Minibinder design against a PIN domain-containing protein

The target was a PIN domain-containing protein, and the sequence used may represent a single domain of it.

Target sequence: MNIPYLYDTGVLIAIDNDDRRMWARHSLALEDGRDIHIPSVVVSQAWRDSRRQVRLGKFLAGCHVVPVGLETAKTAGILCGKACTSDIVDATVVTMAASLGAIIWTSDPDDIRTLIDAQDIKPAPVIRTV

The binder was a minibinder of 66 residues.

Starting sequence: QSPFEASDADRFLLEYFAKYADSSDPLLMAAGRFARRTLNTSDSAKRRRYYEKFVKFAGDYLKELQ

The predicted pose of the binder on its target:
């Protein structure tokens, strides 16, 4: 079983903007048999107009969009408190990646690193800067 | 949808890009890995899918060189 990937909002925005290198990275991940997870709140940050985002819609169909359940929401809220931040989406990304054992794809690794360090969960999620 | 057909020129181009399957550039890496898969896959439907991916990423890479 390959280690799964979890995408942050920056990945979705790059795909929506037709970033060819991001699409290449994604296509390679799928061909390597990686399970790709996206927290549902990450979709909310990227999705604005179904008629204008057909490409993003097709991209999402190949991924596991994961609802945020109560336990994840509580853990992310605690993480926000520990890190003194209101960024609930990044906290959910870190919380869900830790639960899934996933590697986080992010364009903003410093913010994600800060949350990982504040959570102090072992093993810490690995970051892939994209 | 027509079966995959490879000319001598297509095979040469696939073999050329396959050498770059470990490139640090994601476009060139994707072109190389899908070229390698196209050359090594016997199932015609999968081979056609890989070839289409190769054409896409090789094309994207070449456009950026201009």
């Amino acid at each position: 079983m390959n280690i799964p990937y979890l995408y942050d909002t920056g990945v979705l925005i790059a795909i929506d903007n037709d970033d060819r290198r991001m699409w290449a990275r994604h296509s390679l991940a799928l061909e390597d048999g990686r399970d790709i997870h996206i927290p549902s709140v990450v979709v909310s940050q990227a999705w604005r107009d179904s008629r204008r985002q057909v490409r993003l819609g097709k991209f999402l169909a190949g991924c596991h969009v994961v609802p945020v359940g109560l336990e994840t929401a509580k853990t992310a809220g605690i993480l926000c408190g520990k890190a003194c931040t209101s960024d609930i989406v990044d906290a959910t990304v870190v919380t869900m990646a830790a639960s899934l054992g996933a590697i986080i794809w992010t364009s903003d690794p410093d913010d994600i690193r800060t949350l990982i360090d504040a959570q102090d969960i072992k093993p810490a999620p690995v970051i892939r800067t994209v | 949808q027509s079966p995959f057909e490879a000319s001598d020129a297509d095979r040469f181009l696939l073999e050329y890009f396959a050498k770059y399957a470990d490139s640090s550039d994601p476009l060139l890496m994707a072109a190389g890995r899908f070229a390698r898969r196209t050359l090594n896959t016997s199932d015609s439907a999968k081979r056609r899918r890989y070839y289409e991916k190769f054409v896409k990423f090789a094309g994207d890479y070449l456009k950026e060189l201009q």

The site was a helical patch of the target. Arg20, Arg21 and Arg25 made one end positively charged, Trp23, Ala24, Ser27 and Leu28 formed a largely nonpolar middle, and Glu31 and Asp32 made the other end acidic. The starting binder faced this patch with its second and third helices and the loop leading into the second. All structures and binding effects described here were predicted by computation, and none was measured in a laboratory.

1. Replacing binder leucine 27 with isoleucine and aspartate 60 with leucine was predicted to impair binding severely. Leu27 had rested against the target's Arg20 and Arg21, and Asp60 had formed a salt bridge with Arg20. The variant could not be placed reliably on the target, so its contacts were unknown. Leucine cannot pair with an arginine's charge, and isoleucine branches closer to the backbone than leucine, so either replacement could have been responsible.

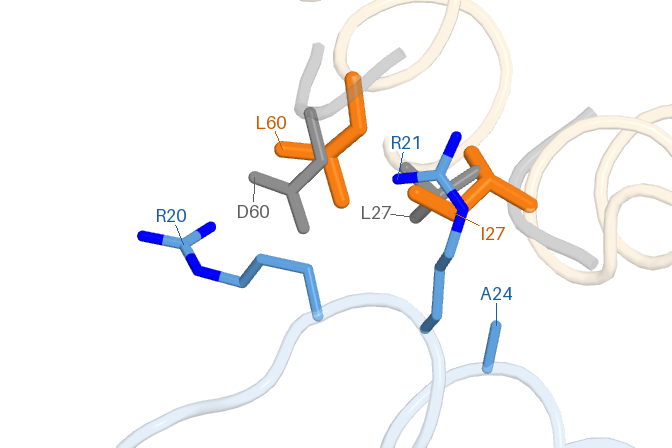
Leucine 27 to isoleucine and aspartate 60 to leucine near target Arg20, Arg21 and Ala24, with old side chains in gray, new ones in orange and target residues in blue. Only one of the repeated predictions is pictured each time, with dashes for its possible hydrogen bonds; the text goes by what most predictions agree on, which may be fewer bonds.

2. With binder phenylalanine 57 changed to asparagine and aspartate 60 to tryptophan, computed binding went down sharply. In the third helix, Phe57 had covered the target's Trp23, Ala24 and Ser27, whereas the small, polar Asn57 only grazed Ala24. Trp60 lay against target Arg20 but offered no salt bridge. Binder Arg37 also lost its pairing with target Glu31, and new contacts from binder Phe34 to Leu28 and binder Lys53 to Glu31 evidently did not compensate. The loss could not be divided between the two replacements.

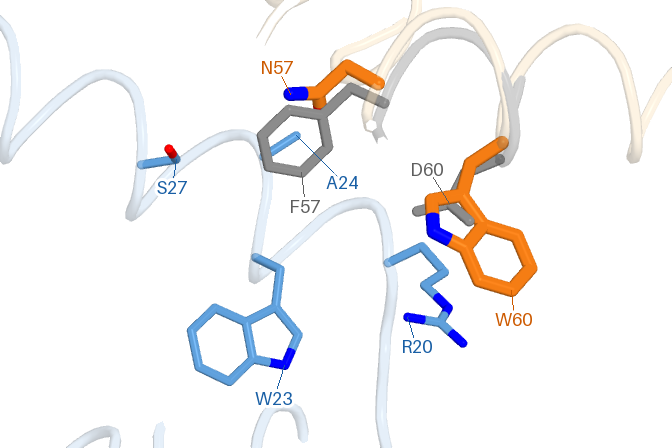
Phenylalanine 57 to asparagine and aspartate 60 to tryptophan, with target Arg20, Trp23, Ala24 and Ser27.

3. Changing binder lysine 56 to glutamate gave a predicted gain. Lys56, in the third helix, had held a positive charge close to the target's positive Arg20. Glu56 formed a salt bridge with that arginine and a hydrogen bond with target Trp23. Turning a repulsion into an attraction probably explained the gain, which came even though binder Ala30 lost contact with target Ala24. This became the best design so far, and Glu56 was carried forward.

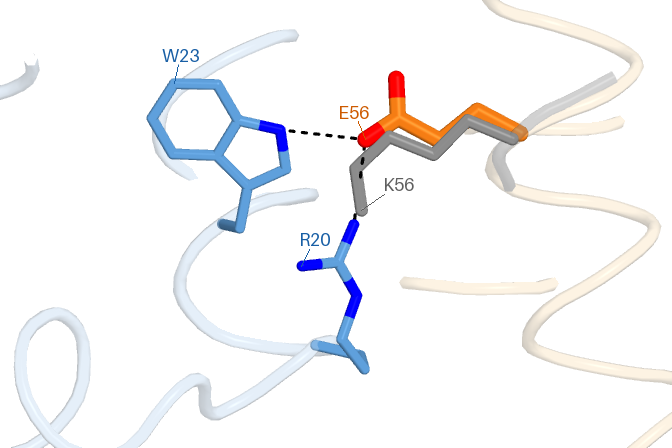
Lysine 56 to glutamate, with target Arg20 and Trp23.

4. Binder phenylalanine 57 to tyrosine left computed binding about level with the best design so far. The ring still covered the target's Trp23, Ala24 and Ser27, and the added hydroxyl allowed hydrogen bonds to Ser27 and the backbone of Trp23. Binder Ala30 regained contact with Ala24, but binder Glu56 lost its hydrogen bond to Trp23. These changes may have offset one another, with the shared six-membered ring doing most of the work. Phe57 was retained.

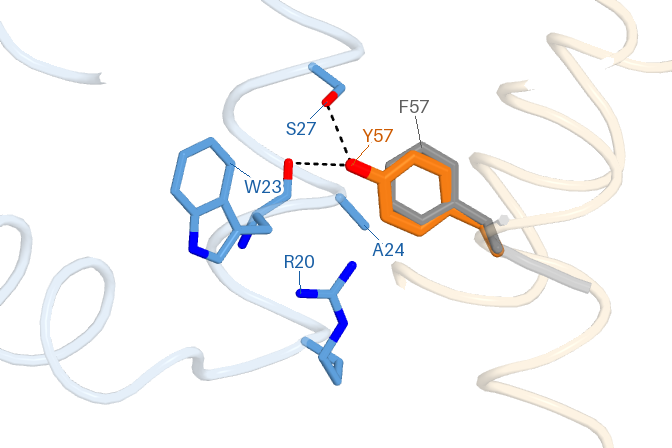
Phenylalanine 57 to tyrosine, with target Arg20, Trp23, Ala24 and Ser27.

5. When binder glutamate 64 was replaced by tyrosine, the modelled interface deteriorated. Glu64, near the end of the third helix, had made a salt bridge with the target's Arg21. Tyr64 gave this up and leaned against target Arg20 instead. An aromatic ring can sit favorably beside an arginine, but here that contact appeared to be worth less than the charge pair.

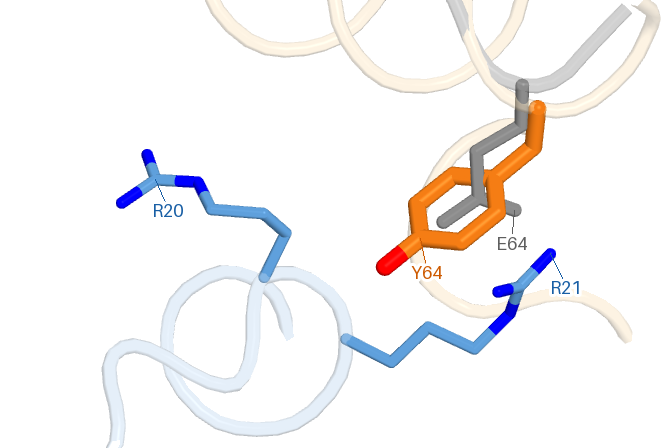
Glutamate 64 to tyrosine, with target Arg20 and Arg21.

6. The design with binder methionine 29 changed to phenylalanine was inferior by the score. Both side chains reached from the second helix to the target's Leu28, and binder Ala30 again met target Ala24. Farther along the helix, however, binder Arg37 lost its contact and salt bridge with target Glu31. The rigid ring may have shifted the helix enough to break that pair, where the flexible methionine had fitted without doing so.

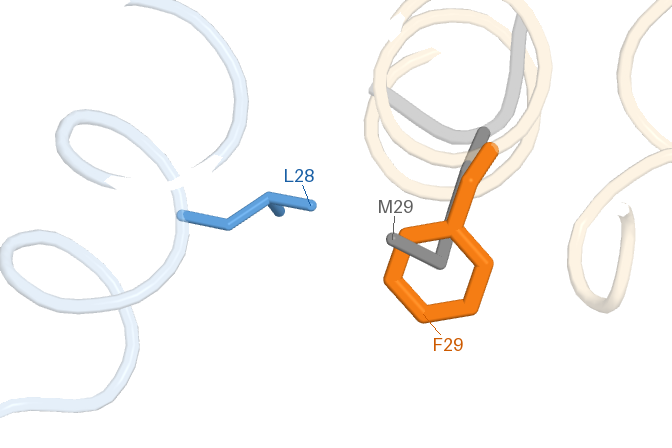
Methionine 29 to phenylalanine, with target Leu28.

7. Binder aspartate 25 to leucine produced a large predicted loss. Asp25, in the loop just before the second helix, had formed a salt bridge with the target's Arg21. Leu25 made no lasting contact with the target, and binder Met29 came away from target Leu28. The missing charge pair was the likeliest cause. An aspartate just before a helix can also stabilize its first turn, so the replacement may have unsettled the binder's own structure as well.

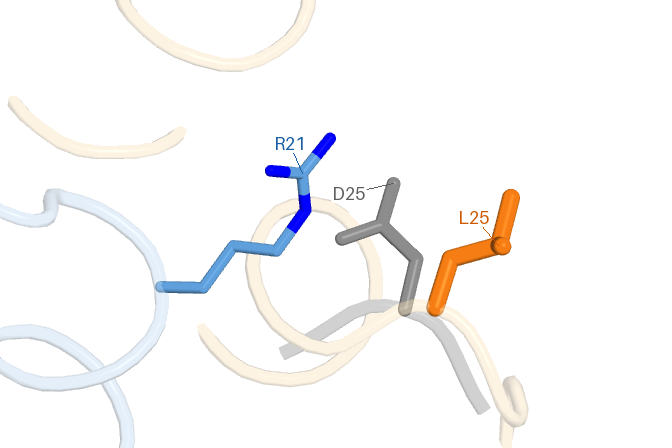
Aspartate 25 to leucine, with target Arg21.

8. Computed binding went down when binder aspartate 60 was replaced by serine. Asp60 had both lain against the target's Arg20 and paired with its charge, while the shorter, neutral serine hardly reached it. A restored contact between binder Ala30 and target Ala24 did not make up the difference. Because position 60 was changed alone here, this design suggested that the aspartate mattered in its own right, even with binder Glu56 bridging to the same arginine.

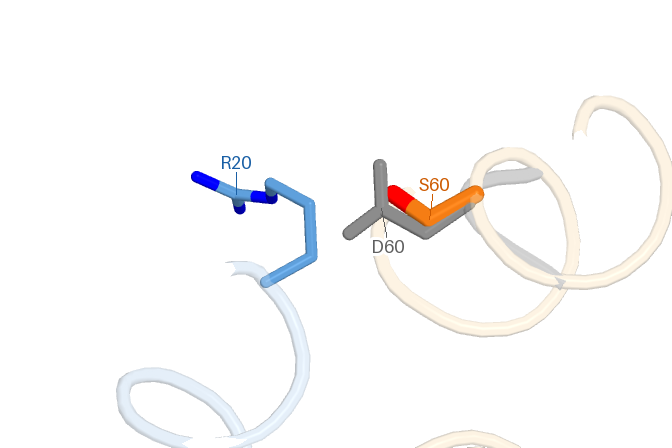
Aspartate 60 to serine, with target Arg20.

9. Changing binder tyrosine 50 to histidine together with aspartate 60 to glutamate was predicted to impair binding. His50, in the third helix, stayed against the target's Glu31 but lacked the hydrogen bond that Tyr50 had made to it. Glu60 kept both the contact and the salt bridge with target Arg20. The lost hydrogen bond was the only evident change in contacts, but the smaller, more polar ring or the longer acid could also have carried a cost.

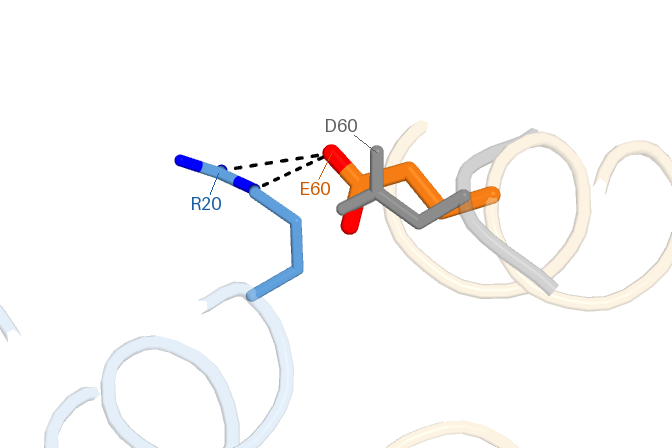
Aspartate 60 to glutamate, with target Arg20.

10. Binder tyrosine 50 to phenylalanine made little difference to computed binding. Without the hydroxyl, the hydrogen bond to the target's Glu31 disappeared, while the ring stayed against that residue. The bond therefore seemed dispensable, which made it an unlikely explanation for the loss in design 9. Whether His50 or Glu60 had caused that loss remained unresolved. Tyr50 was retained.

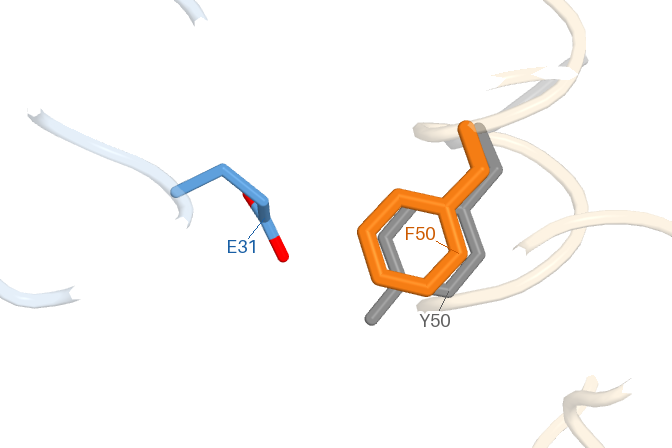
Tyrosine 50 to phenylalanine, with target Glu31.

11. On replacing binder phenylalanine 57 with tryptophan, the modelled interface deteriorated greatly. Trp57 kept the contacts with the target's Trp23, Ala24 and Ser27 and extended to Arg20, while binder Glu56 lost its hydrogen bond to Trp23. Tyrosine at this position had cost the same bond without a predicted loss, so the bond alone was a poor explanation. More plausibly, the double ring was too bulky for a space that suited a single one.

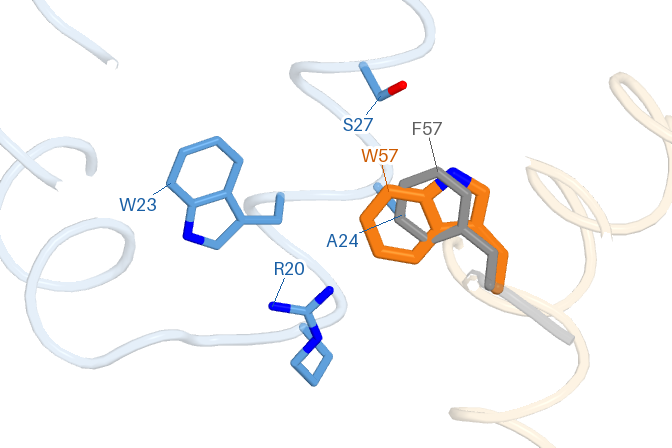
Phenylalanine 57 to tryptophan, with target Arg20, Trp23, Ala24 and Ser27.

12. The design carrying binder phenylalanine 34 to leucine was far inferior by the score. Phe34, in the second helix, had lain against the target's Glu31. No dependable arrangement of the complex emerged for the variant, so the contacts could not show what had changed. Leucine is also hydrophobic, which suggested that the size or flat shape of the ring mattered, whether at the interface or in supporting the binder's fold.

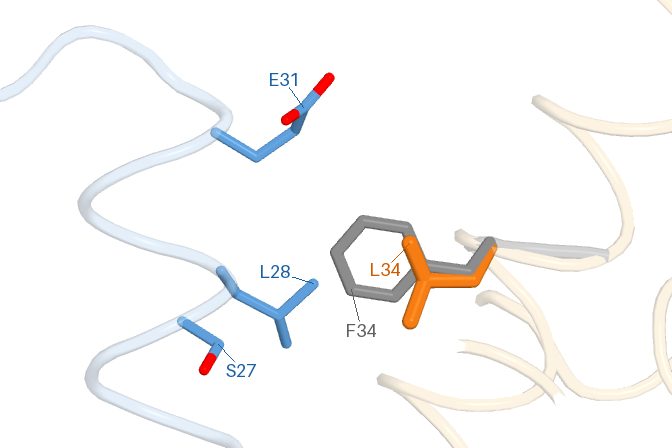
Phenylalanine 34 to leucine, with the variant laid onto the earlier design's pose beside target Ser27, Leu28 and Glu31.

13. Binder aspartate 22 to glutamate, combined with proline 26 to valine, was predicted to improve binding. Loop position 22 had no persistent contact with the target in either form. At the start of the second helix, Val26 sat against the target's Arg21 and Arg25, as Pro26 had, and binder Met29 lost contact with target Leu28. These contacts did not explain the gain. Valine may have fitted the nonpolar stems of the arginines better, but neither replacement was tested alone. This became the best design so far, and both were carried forward alongside Glu56.

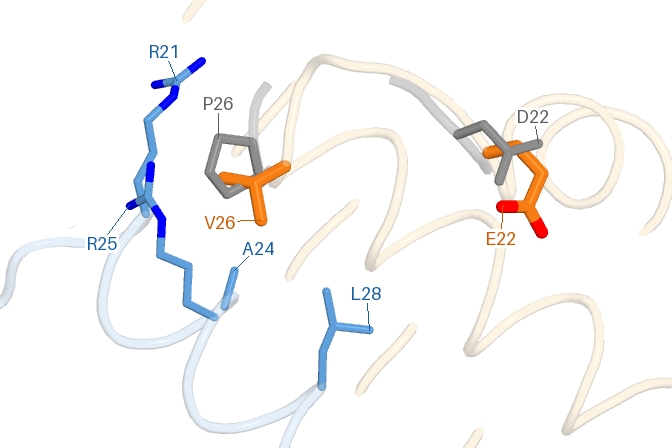
Proline 26 to valine and aspartate 22 to glutamate, with target Arg21, Ala24, Arg25 and Leu28.

14. Replacing binder alanine 9 with aspartate and arginine 48 with glutamine brought a predicted loss. The positions lay in the first and third helices, and neither engaged the target before or after, so the contacts offered no explanation. Aspartate favors a helix less than alanine does, and both replacements made the binder more negative, so an indirect effect on its fold was possible.

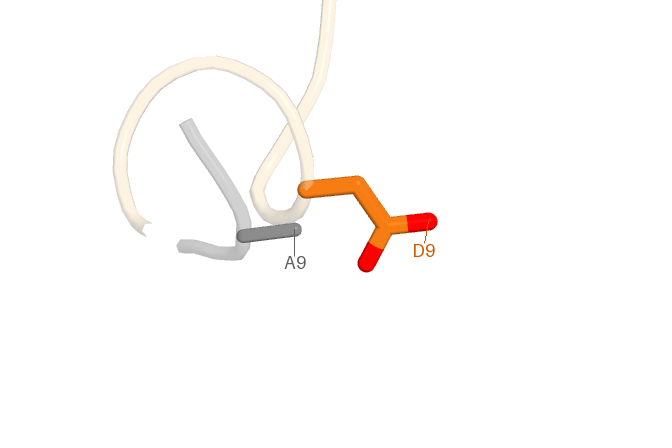
Alanine 9 to aspartate, with no target residue near enough to be drawn.

15. With binder serine 7 changed to threonine and alanine 45 to valine, computed binding stayed about the same. Position 7 was in a loop and position 45 in the third helix, and neither the old nor the new side chains held a contact with the target. The slight extra bulk seemed to be tolerated away from the interface. Neither replacement was kept.

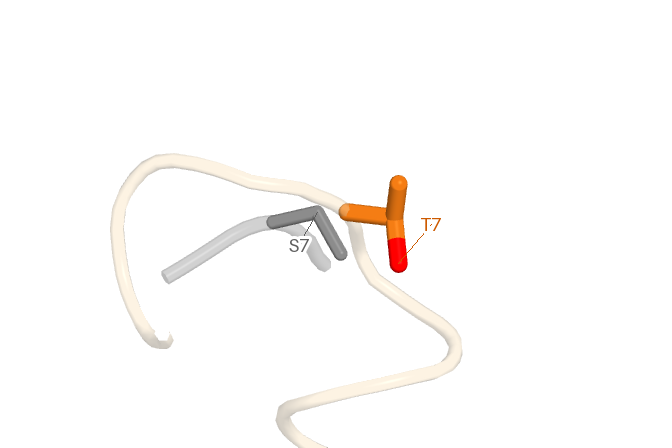
Serine 7 to threonine, with no target residue near enough to be drawn.

16. Binder phenylalanine 34 to methionine made computed binding go down. In the best design so far, Phe34 touched both Ser27 and Glu31 of the target, whereas Met34 reached only Glu31. Taken with the leucine in design 12, this suggested that the position needed the broad face of an aromatic ring, which a flexible hydrophobic chain could only partly replace.

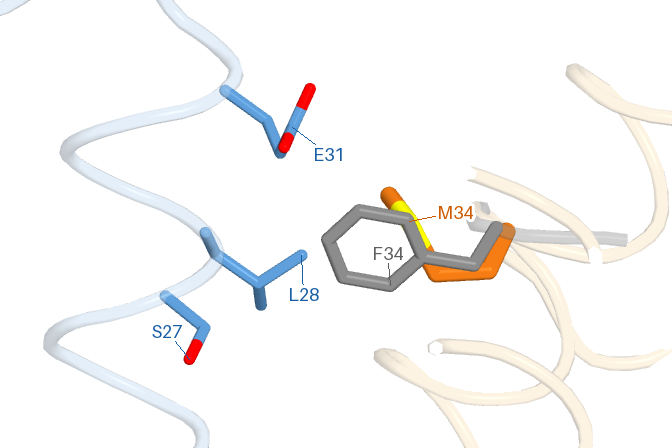
Phenylalanine 34 to methionine, with target Ser27, Leu28 and Glu31.

17. The design with binder glutamate 5 to glutamine and arginine 37 to lysine was roughly equal by the score. Loop position 5 stayed clear of the target. In the second helix, Lys37 kept the contact and salt bridge that Arg37 had made with the target's Glu31, suggesting that either long, positive side chain could serve. Neither replacement was kept.

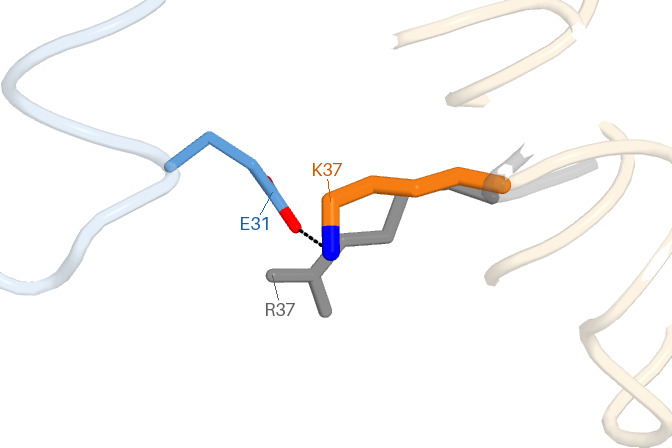
Arginine 37 to lysine, with target Glu31.

Design 13 was the best overall. It differed from the start by aspartate 22 to glutamate, proline 26 to valine and lysine 56 to glutamate. Its predicted binding was far better than that of the starting design, and its interface was modelled with confidence.

Final sequence: QSPFEASDADRFLLEYFAKYAESSDVLLMAAGRFARRTLNTSDSAKRRRYYEKFVEFAGDYLKELQ

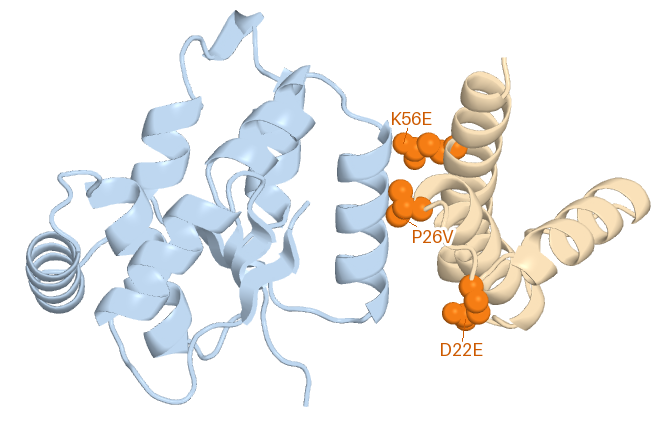
The whole final complex, with the target in pale blue, the binder in pale orange and the side chains that differ from the start as orange spheres.

The predictions favored a binder that matched the charge at each end of the site. At the positive end, that meant binder Glu56 and Asp60 facing target Arg20, and binder Asp25 and Glu64 facing target Arg21. At the acidic end, arginine or lysine at binder position 37 paired with target Glu31, with tyrosine or phenylalanine at position 50 alongside.

Between the ends, the predictions favored single aromatic rings: phenylalanine or tyrosine at binder position 57 over target Trp23, Ala24 and Ser27, and phenylalanine at position 34 against target Ser27 and Glu31. Binder Val26 and Leu27 supplied nonpolar contact with the target's arginines, and binder Ala30 and Arg33 met target Leu28, although none of these was tested alone. The choices to avoid, by the same predictions, were a positive charge at binder position 56, neutral replacements for the acids at 25, 60 and 64, oversized rings such as Trp57 or Phe29, and leucine or methionine in place of the ring at 34.